# Shaping a minibinder against a Deinococcus N-acetyltransferase

The surface that the binder covered on this Deinococcus N-acetyltransferase spanned a proline-containing stretch of loop and helix and the largely hydrophobic face of nearby strands, with charged side chains around the edges. The binder was a 66-residue helical miniprotein. All structures and binding outcomes described here were computed, not measured.

Target sequence: MTHPIHLARPDCAAELLALQRLCFQSESDLIGGRPIPPLTQTLQSMEEDLKHQTVLLIQDISGRIVGSVRAFLKAGTCHVGRLMVHPDLQGKGLGRALMQAIEQHFPHAERYELFTGKVSTRNIALYQKLGYSIFKEQDVAEDVTLVFMEKPGLQAAL

Starting binder: MKEFDSHEEIVEYYREKLEKRGELTESSILALRDAFDYAIKNGLSLKELSFYFRYAFLFLFGEFDE

Computed backbone of the complex, before any changes:
Amino acid sequence: MTHPIHLARPDCAAELLALQRLCFQSESDLIGGRPIPPLTQTLQSMEEDLKHQTVLLIQDISGRIVGSVRAFLKAGTCHVGRLMVHPDLQGKGLGRALMQAIEQHFPHAERYELFTGKVSTRNIALYQKLGYSIFKEQDVAEDVTLVFMEKPGLQAAL
Amino acid sequence: MKEFDSHEEIVEYYREKLEKRGELTESSILALRDAFDYAIKNGLSLKELSFYFRYAFLFLFGEFDE
């Protein structure tokens, strides 16, 4: 199924924040409701991110933003983050489509890197299916660990 | 874990880490301010704010130097 994916414009910031708060609530719930940066980001901060990162989005038929991902390139590594799909549309391939699209926006990256909570087993499974492997873990607290995952750049053995 | 005596001490600790890395930018300053304002508005404990900043720092840089 084809999902038209667009670059976000600066005027998408408020709608992206609304989706972000909706999507990352479950991540916070998994760690006892503790606040995490995606839940507390302000409009001004999101506007800065839109200026300096590549942000992709999916809209539904009514034009509502229902998925997003963003990334930036630093020292050969494409840092991918904030993958989000509206909860009502999860399990329909939108996350995979967004990840593939953001990687294609950085076809010359030497590697792709991301992280997620160790307890976010659905996210980890998605990234593993896309070719990512865990390469380190970092404790944030006694009961909260982030896993960092990487994938080699898209250049094939060609 | 490092222990702190105030919310302001936590913010200053992380501001200094950003400055030492050359990462004290408009974006990171906004993030520090937003986190502090959120913590005060919502009554976050020192432990909760320390958790938040450690999470955010690992989020941005993939490593944490004590």
């Amino acid at each position: 199924m084809t999902h038209p994916i667009h670059l976000a414009r600066p005027d998408c910031a408020a709608e992206l924040l609304a989706l972000q708060r909706l999507c990352f609530q479950s991540e916070s719930d998994l760690i006892g409701g503790r606040p995490i940066p995606p839940l507390t980001q302000t409009l001004q901060s999101m506007e800065e991110d839109l200026k300096h990162q590549t942000v992709l989005l999916i809209q539904d038929i009514s034009g509502r933003i229902v998925g997003s991902v963003r990334a930036f390139l630093k020292a050969g590594t494409c840092h991918v983050g904030r993958l989000m799909v509206h909860p009502d549309l999860q399990g329909k391939g939108l996350g995979r489509a967004l990840m593939q699209a953001i990687e294609q926006h950085f076809p010359h990256a030497e590697r792709y890197e991301l992280f997620t909570g160790k307890v976010s087993t659905r996210n980890i499974a998605l990234y593993q299916k896309l070719g990512y492997s865990i390469f380190k873990e970092q404790d944030v607290a006694e009961d909260v660990t982030l896993v960092f995952m990487e994938k080699p750049g898209l250049q094939a053995a060609l | 874990m490092k222990e702190f005596d105030s919310h302001e001490e936590i913010v200053e600790y992380y501001r200094e880490k950003l400055e030492k890395r050359g990462e004290l930018t408009e974006s990171s300053i906004l993030a520090l301010r937003d986190a502090f304002d959120y913590a005060i508005k919502n009554g976050l404990s020192l432990k909760e704010l320390s958790f938040y900043f450690r999470y955010a720092f690992l989020f941005l840089f993939g490593e944490f130097d004590e």

Every swap was made in the binder, and each design was compared with the working design, the best found up to that point.

## Design 1: E26R, Y55W, G62I

In the starting binder, E26 had no steady partner, Y55 lay against target I36, P37, F115 and L146, and the backbone of G62 hydrogen-bonded to target K136. Introduced together, E26R, Y55W and G62I boosted predicted binding, and all were carried forward.

R26 formed a salt bridge with target E48, despite the like charge of target K51 nearby. W55 kept the tyrosine's partners except F115, while I62 lost the hydrogen bond. Better charge pairing and a broader ring may both have helped, but neither was isolated.

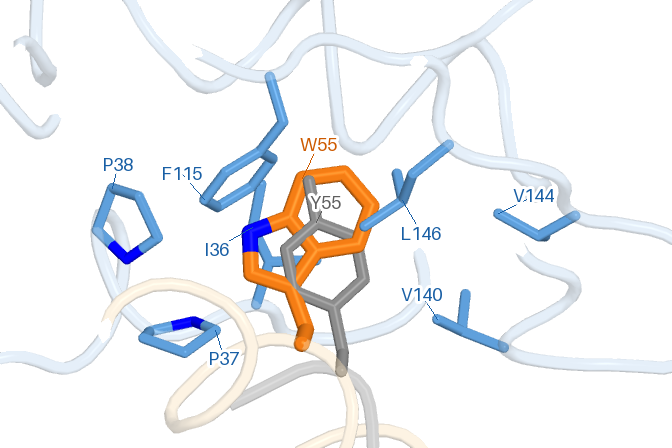
Y55W is shown with the old side chain in gray, the new one in orange, and target residues including I36, P37, F115 and L146 in blue. These views use one predicted model apiece and draw its polar contacts as dashes; the discussion ignores those that don't recur across predictions.

## Design 2: W55F

W55F placed a smaller ring where tryptophan had met target I36, P37 and L146. The modelled consequence was that binding worsened, so W55 stayed.

F55 retained those partners and added target V140 and V144, but hydrophobic contacts made by binder L44, F51 and F59 were lost. The larger indole perhaps seated the whole helix better.

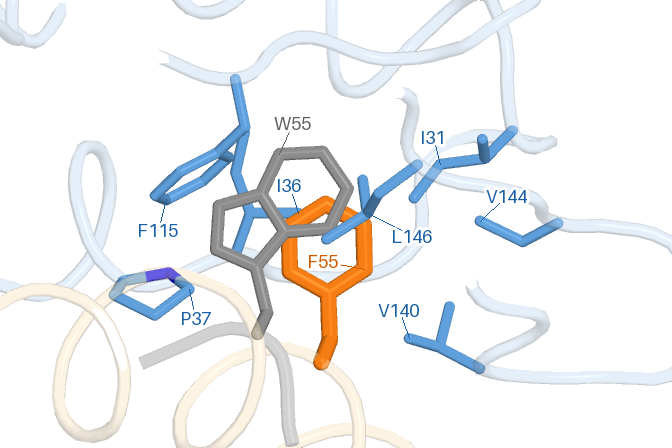
W55F is shown with target I36, P37, V140, V144 and L146.

## Design 3: L44V

L44V shortened a binder loop residue that rested on target P35. The predicted interaction benefited, and this became the working design.

V44 had no lasting contact with the target. Elsewhere, binder S27 hydrogen-bonded to target D49, binder D34 bonded to the backbone of target T42, and binder L30 reached target S45, although binder F51 lost some packing. The smaller residue may have let the second helix settle closer.

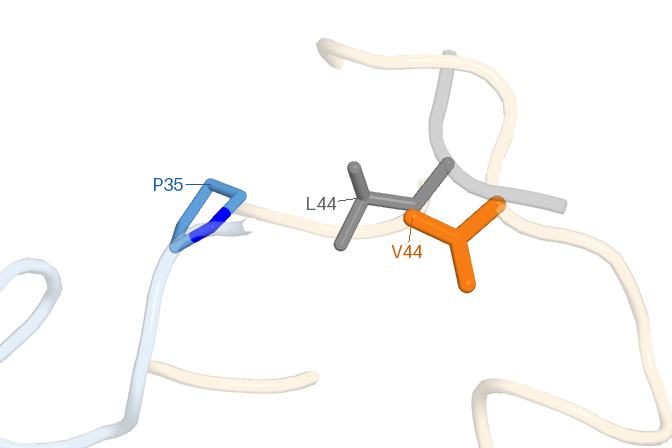
L44V is shown beside target P35.

## Design 4: L30I, Y38Q, W55L

Binder L30 lay against target Q44, S45 and E48, Y38 against target P35 and T40, and W55 among target I31, I36, P37, V140 and V144. Taken together, L30I, Y38Q and W55L appeared to disfavor binding strongly in the prediction, and were discarded.

The variant could not be placed reliably on the target. Removing two aromatic rings and reshaping the leucine plausibly disrupted packing, but no single swap could be blamed.

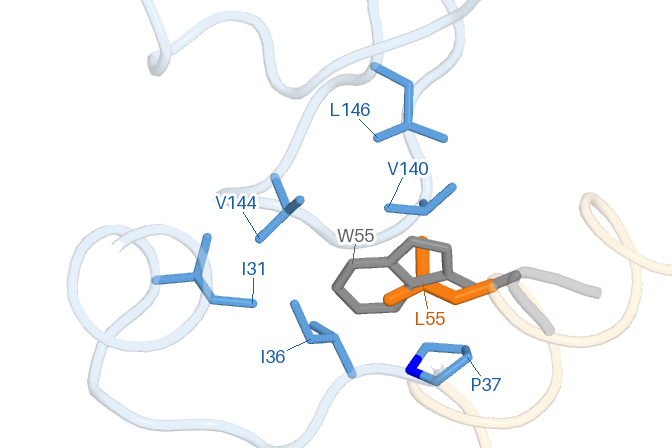
W55L is shown with target I31, I36, P37, V140 and V144.

## Design 5: W55L, A56K

W55L again replaced the ring in that hydrophobic cluster, while A56K replaced a small residue touching target P37. This variant was predicted to bind far less tightly than the working design, and was dropped.

No dependable binding arrangement emerged. Leucine may have underfilled the tryptophan's space, or a long, charged lysine may have fitted poorly against the proline.

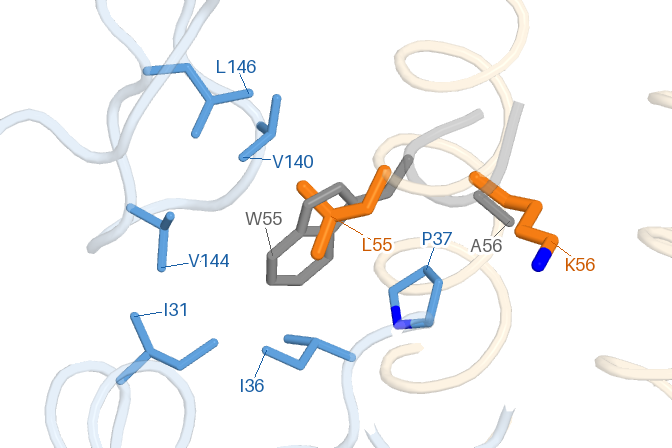
W55L and A56K are shown with target I31, I36, P37, V140 and V144.

## Design 6: L58V, L60F

Binder L58 nestled against target F115 and F148, whereas L60 only grazed target D49 and Q53. Swapped into the working design, L58V and L60F severely impaired predicted binding, and neither was kept.

V58 held both phenylalanines and added target L146, but F60 found no stable partner. Hydrogen bonds from binder S27 and Y52 disappeared, as did the contact between binder W55 and target V140, while binder F51 gained packing. Valine's weaker preference for helices may have contributed, though the contacts did not explain so large a loss.

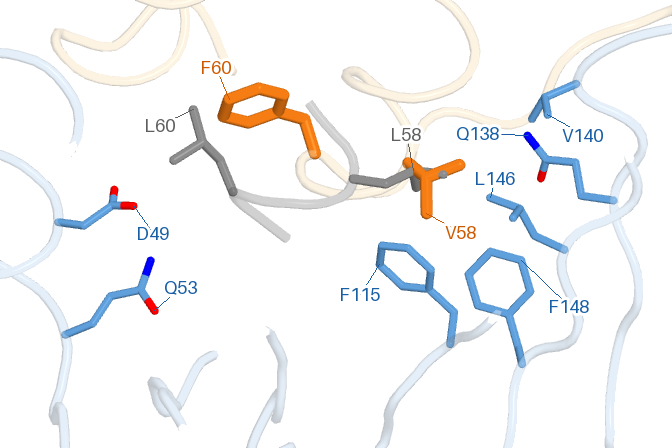
L58V and L60F are shown with target D49, Q53, F115, L146 and F148.

## Design 7: L30V

L30V altered only the leucine lying along target Q44, S45 and E48. Modelled binding worsened sharply, and L30 was retained.

The position of the binder became uncertain. Valine is shorter and branches next to the backbone, so it probably lacked the reach to cover this part of the target's helix.

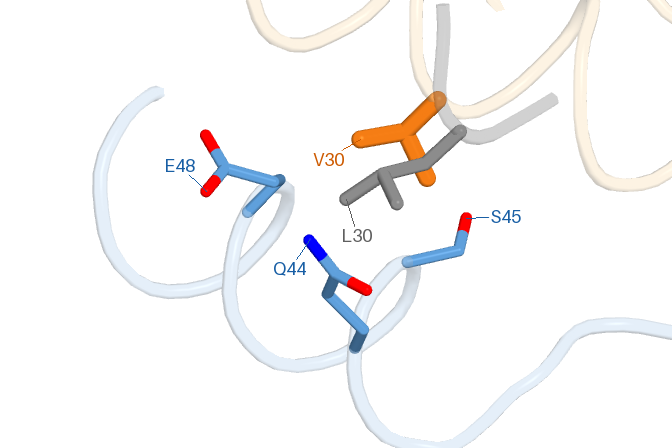
L30V is shown with target Q44, S45 and E48.

## Design 8: L30E

L30E introduced an acid at the same site, facing target Q44, S45 and E48. The predicted interaction suffered greatly, so the swap was rejected.

No trustworthy model of the complex resulted. Although these target residues were polar, their carbon atoms could support hydrophobic packing. Glutamate likely sacrificed that packing while bringing negative charge near target E48.

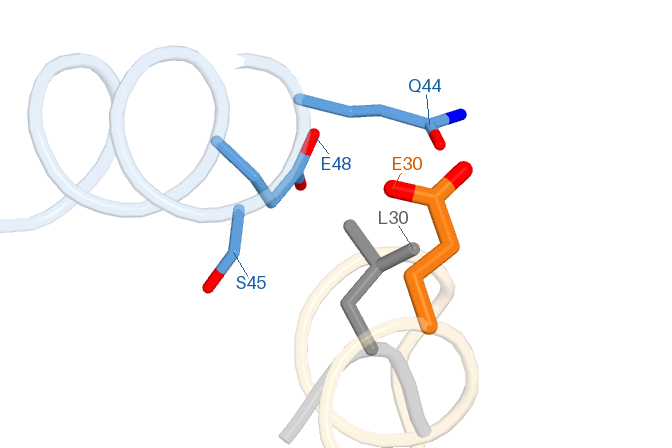
L30E is shown near target Q44, S45 and E48, with the variant laid onto the earlier design's pose.

## Design 9: F61G

F61G removed a binder loop side chain that leaned on target F72 and H79. Taken on its own, it appeared to favor binding in the model, and it joined the working design.

The backbone of G61 hydrogen-bonded to target K74, while the bond between binder S27 and target D49 was lost. Glycine's flexibility may have allowed a loop shape worth more than the aromatic packing.

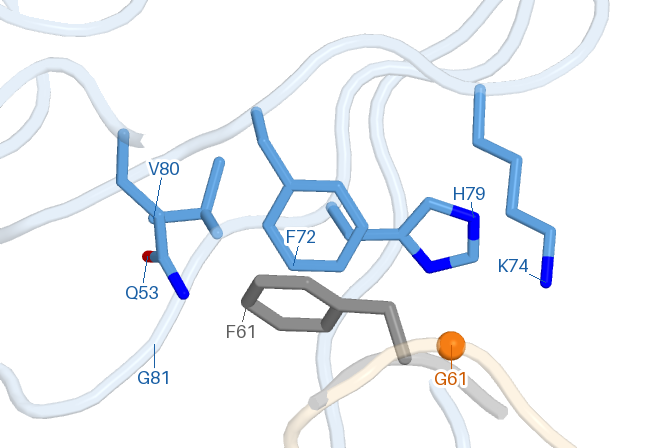
F61G is shown with target F72, K74 and H79.

## Design 10: R26K, E66D

R26K changed the binder's salt-bridge partner for target E48, and E66D shortened a terminal residue with no regular contact. The variant was predicted to bind about as tightly as the working design, which remained unchanged.

K26 preserved the bridge, again near target K51, and D66 stayed unengaged. Either positive side chain seemed adequate at position 26.

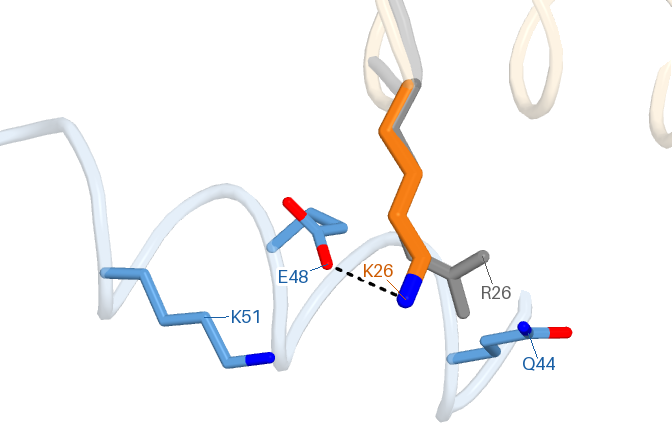
R26K is shown with target Q44, E48 and K51.

## Design 11: A35S, Y52L

Binder A35 had no consistent partner. Y52 covered target I36, P37 and T40, hydrogen-bonding to T40 and the backbone of I36. Introduced together, A35S and Y52L boosted predicted binding, and both were adopted.

L52 kept the hydrophobic contacts with target I36 and P37, and S35 brushed target T40. The tyrosine's hydrogen bonds were apparently dispensable in this combination. Leucine may have fitted more comfortably, but the credit could not be divided.

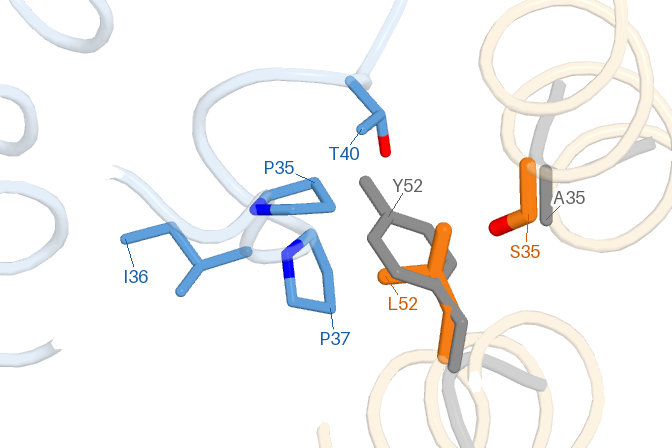
Y52L and A35S are shown with target P35, I36, P37 and T40.

## Design 12: L30M

L30M put a longer, unbranched side chain at the site touching target Q44, S45 and E48. Computed binding worsened, and leucine stayed.

M30 met the same residues, but binder R33 lost its hydrogen bond to target Q44. Alongside the valine and glutamate results, this suggested that the site preferred leucine's particular shape as well as its hydrophobicity.

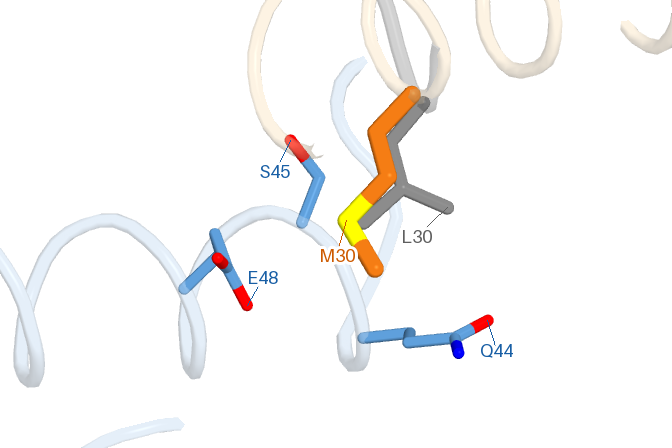
L30M is shown with target Q44, S45 and E48.

## Design 13: F59E, L60V

Binder F59 sat against target P37, P38, R82 and F115, while L60 now skimmed target F72 and K74. With F59E and L60V, the modelled interaction suffered badly, and both were abandoned.

E59 formed a salt bridge with target R82 but lost P38, and V60 remained marginal. Binder W55 lost target I31 and V144, although binder F51 gained contacts. The new charge pair may not have repaid the cost of putting an acid in hydrophobic surroundings, though L60V could also have contributed.

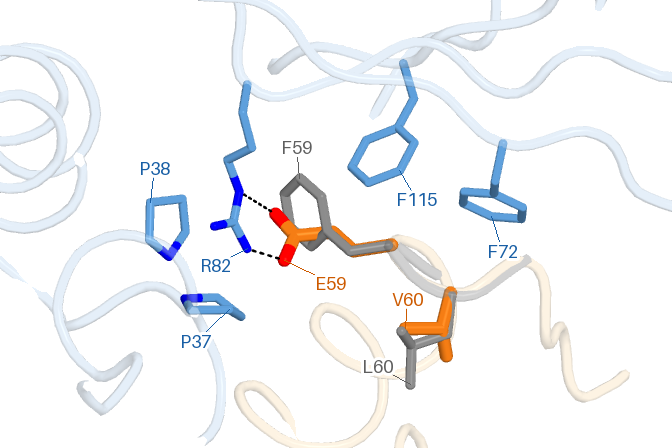
F59E and L60V are shown with target P37, P38, F72, R82 and F115.

## Design 14: D34S

D34S shortened a binder residue that touched target Q41 and hydrogen-bonded to both the backbone and side chain of target T42. By itself, it appeared to disfavor predicted binding, so D34 remained.

S34 made only glancing contact with target T40, Q41 and T42, and the bond from binder R33 to target Q44 vanished. Serine probably could not reproduce the carboxylate's reach and hydrogen-bonding geometry.

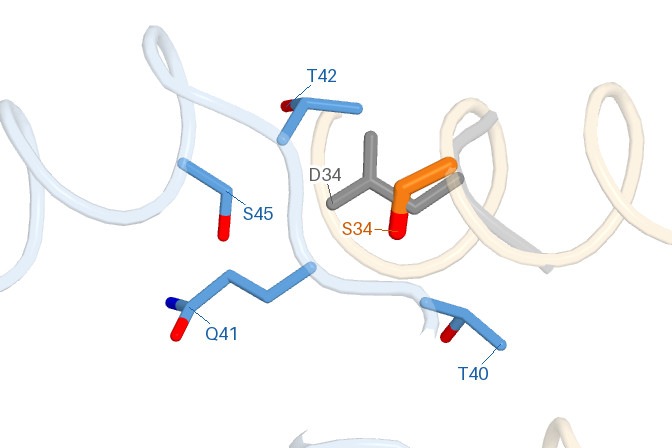
D34S is shown with target T40, Q41, T42 and S45.

## Design 15: F53I

F53I replaced a residue in the binder's third helix that made no sustained contact with the target. The variant was predicted to bind more tightly than the working design, and took its place.

I53 made no sustained contact either, so the interface offered no explanation. Altered packing within the binder was one possibility.

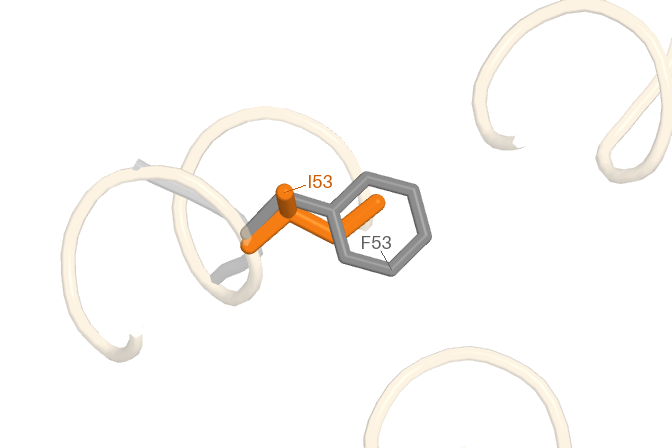
F53I is shown, with no target residue close enough to be drawn.

## Design 16: D37N, L60Y

Binder D37 lacked a steady partner, and L60 lay only lightly against target F72 and K74. Swapped into the working design, D37N and L60Y boosted predicted binding, and both were kept.

N37 remained unengaged, while Y60 rested against target D49 and hydrogen-bonded to it. Binder F59 shifted from target P37, P38 and F115 toward Q53, R70 and G81. Tyrosine's hydroxyl offered a bond that neither phenylalanine nor valine could make, although removing the charge at binder position 37 may also have mattered.

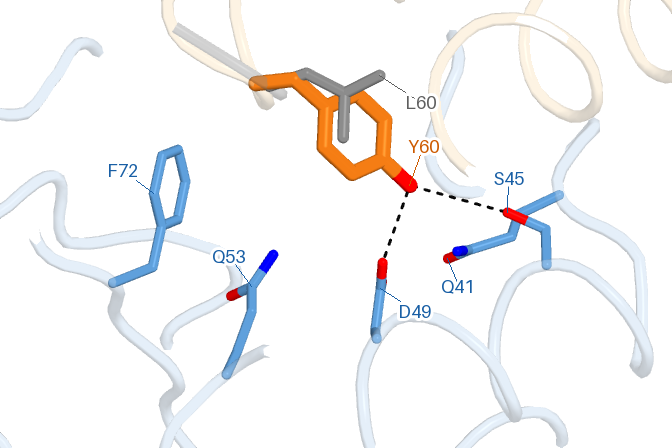
L60Y is shown with target Q41, S45, D49, Q53 and F72.

## The resulting binder

Design 16 was the best overall, with a confidently modelled interface and far better predicted binding than the starting binder. It carried E26R, A35S, D37N, L44V, Y52L, F53I, Y55W, L60Y, F61G and G62I.

Final binder: MKEFDSHEEIVEYYREKLEKRGELTRSSILALRDSFNYAIKNGVSLKELSFLIRWAFLFYGIEFDE

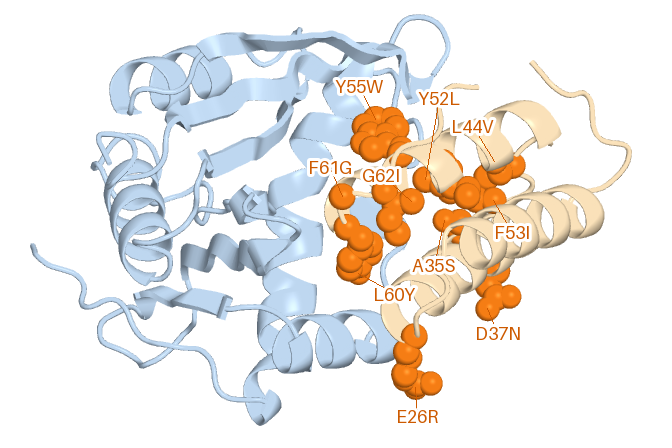
The whole final complex is shown with the target in pale blue, the binder in pale orange, and side chains that differ from the start as orange spheres.

## What this target wanted from a binder

The predictions favored a hydrophobic third helix in the binder, centered on a large W55 ring among target I31, I36, P37, V140, V144 and L146. Around it, binder L52 covered the target's P35 to T40 stretch, small A56 met target P37, L58 met target F115 and F148, and F59 lay against target R70 and R82. Support for these neighbors came from combined swaps.

On the binder's second helix, the predictions favored leucine at 30, aspartate at 34 to bond with target T42, and arginine or lysine at 26 opposite target E48. They also favored valine over leucine at binder position 44, isoleucine over phenylalanine at 53, glycine at 61 near target K74 and, less certainly, tyrosine at 60 facing target D49.

The predictions argued against replacing binder L30 with a shorter, longer or acidic residue, shrinking W55, or shortening D34. Combinations that put charge at binder position 56 or 59 also fared poorly, even when a new salt bridge formed.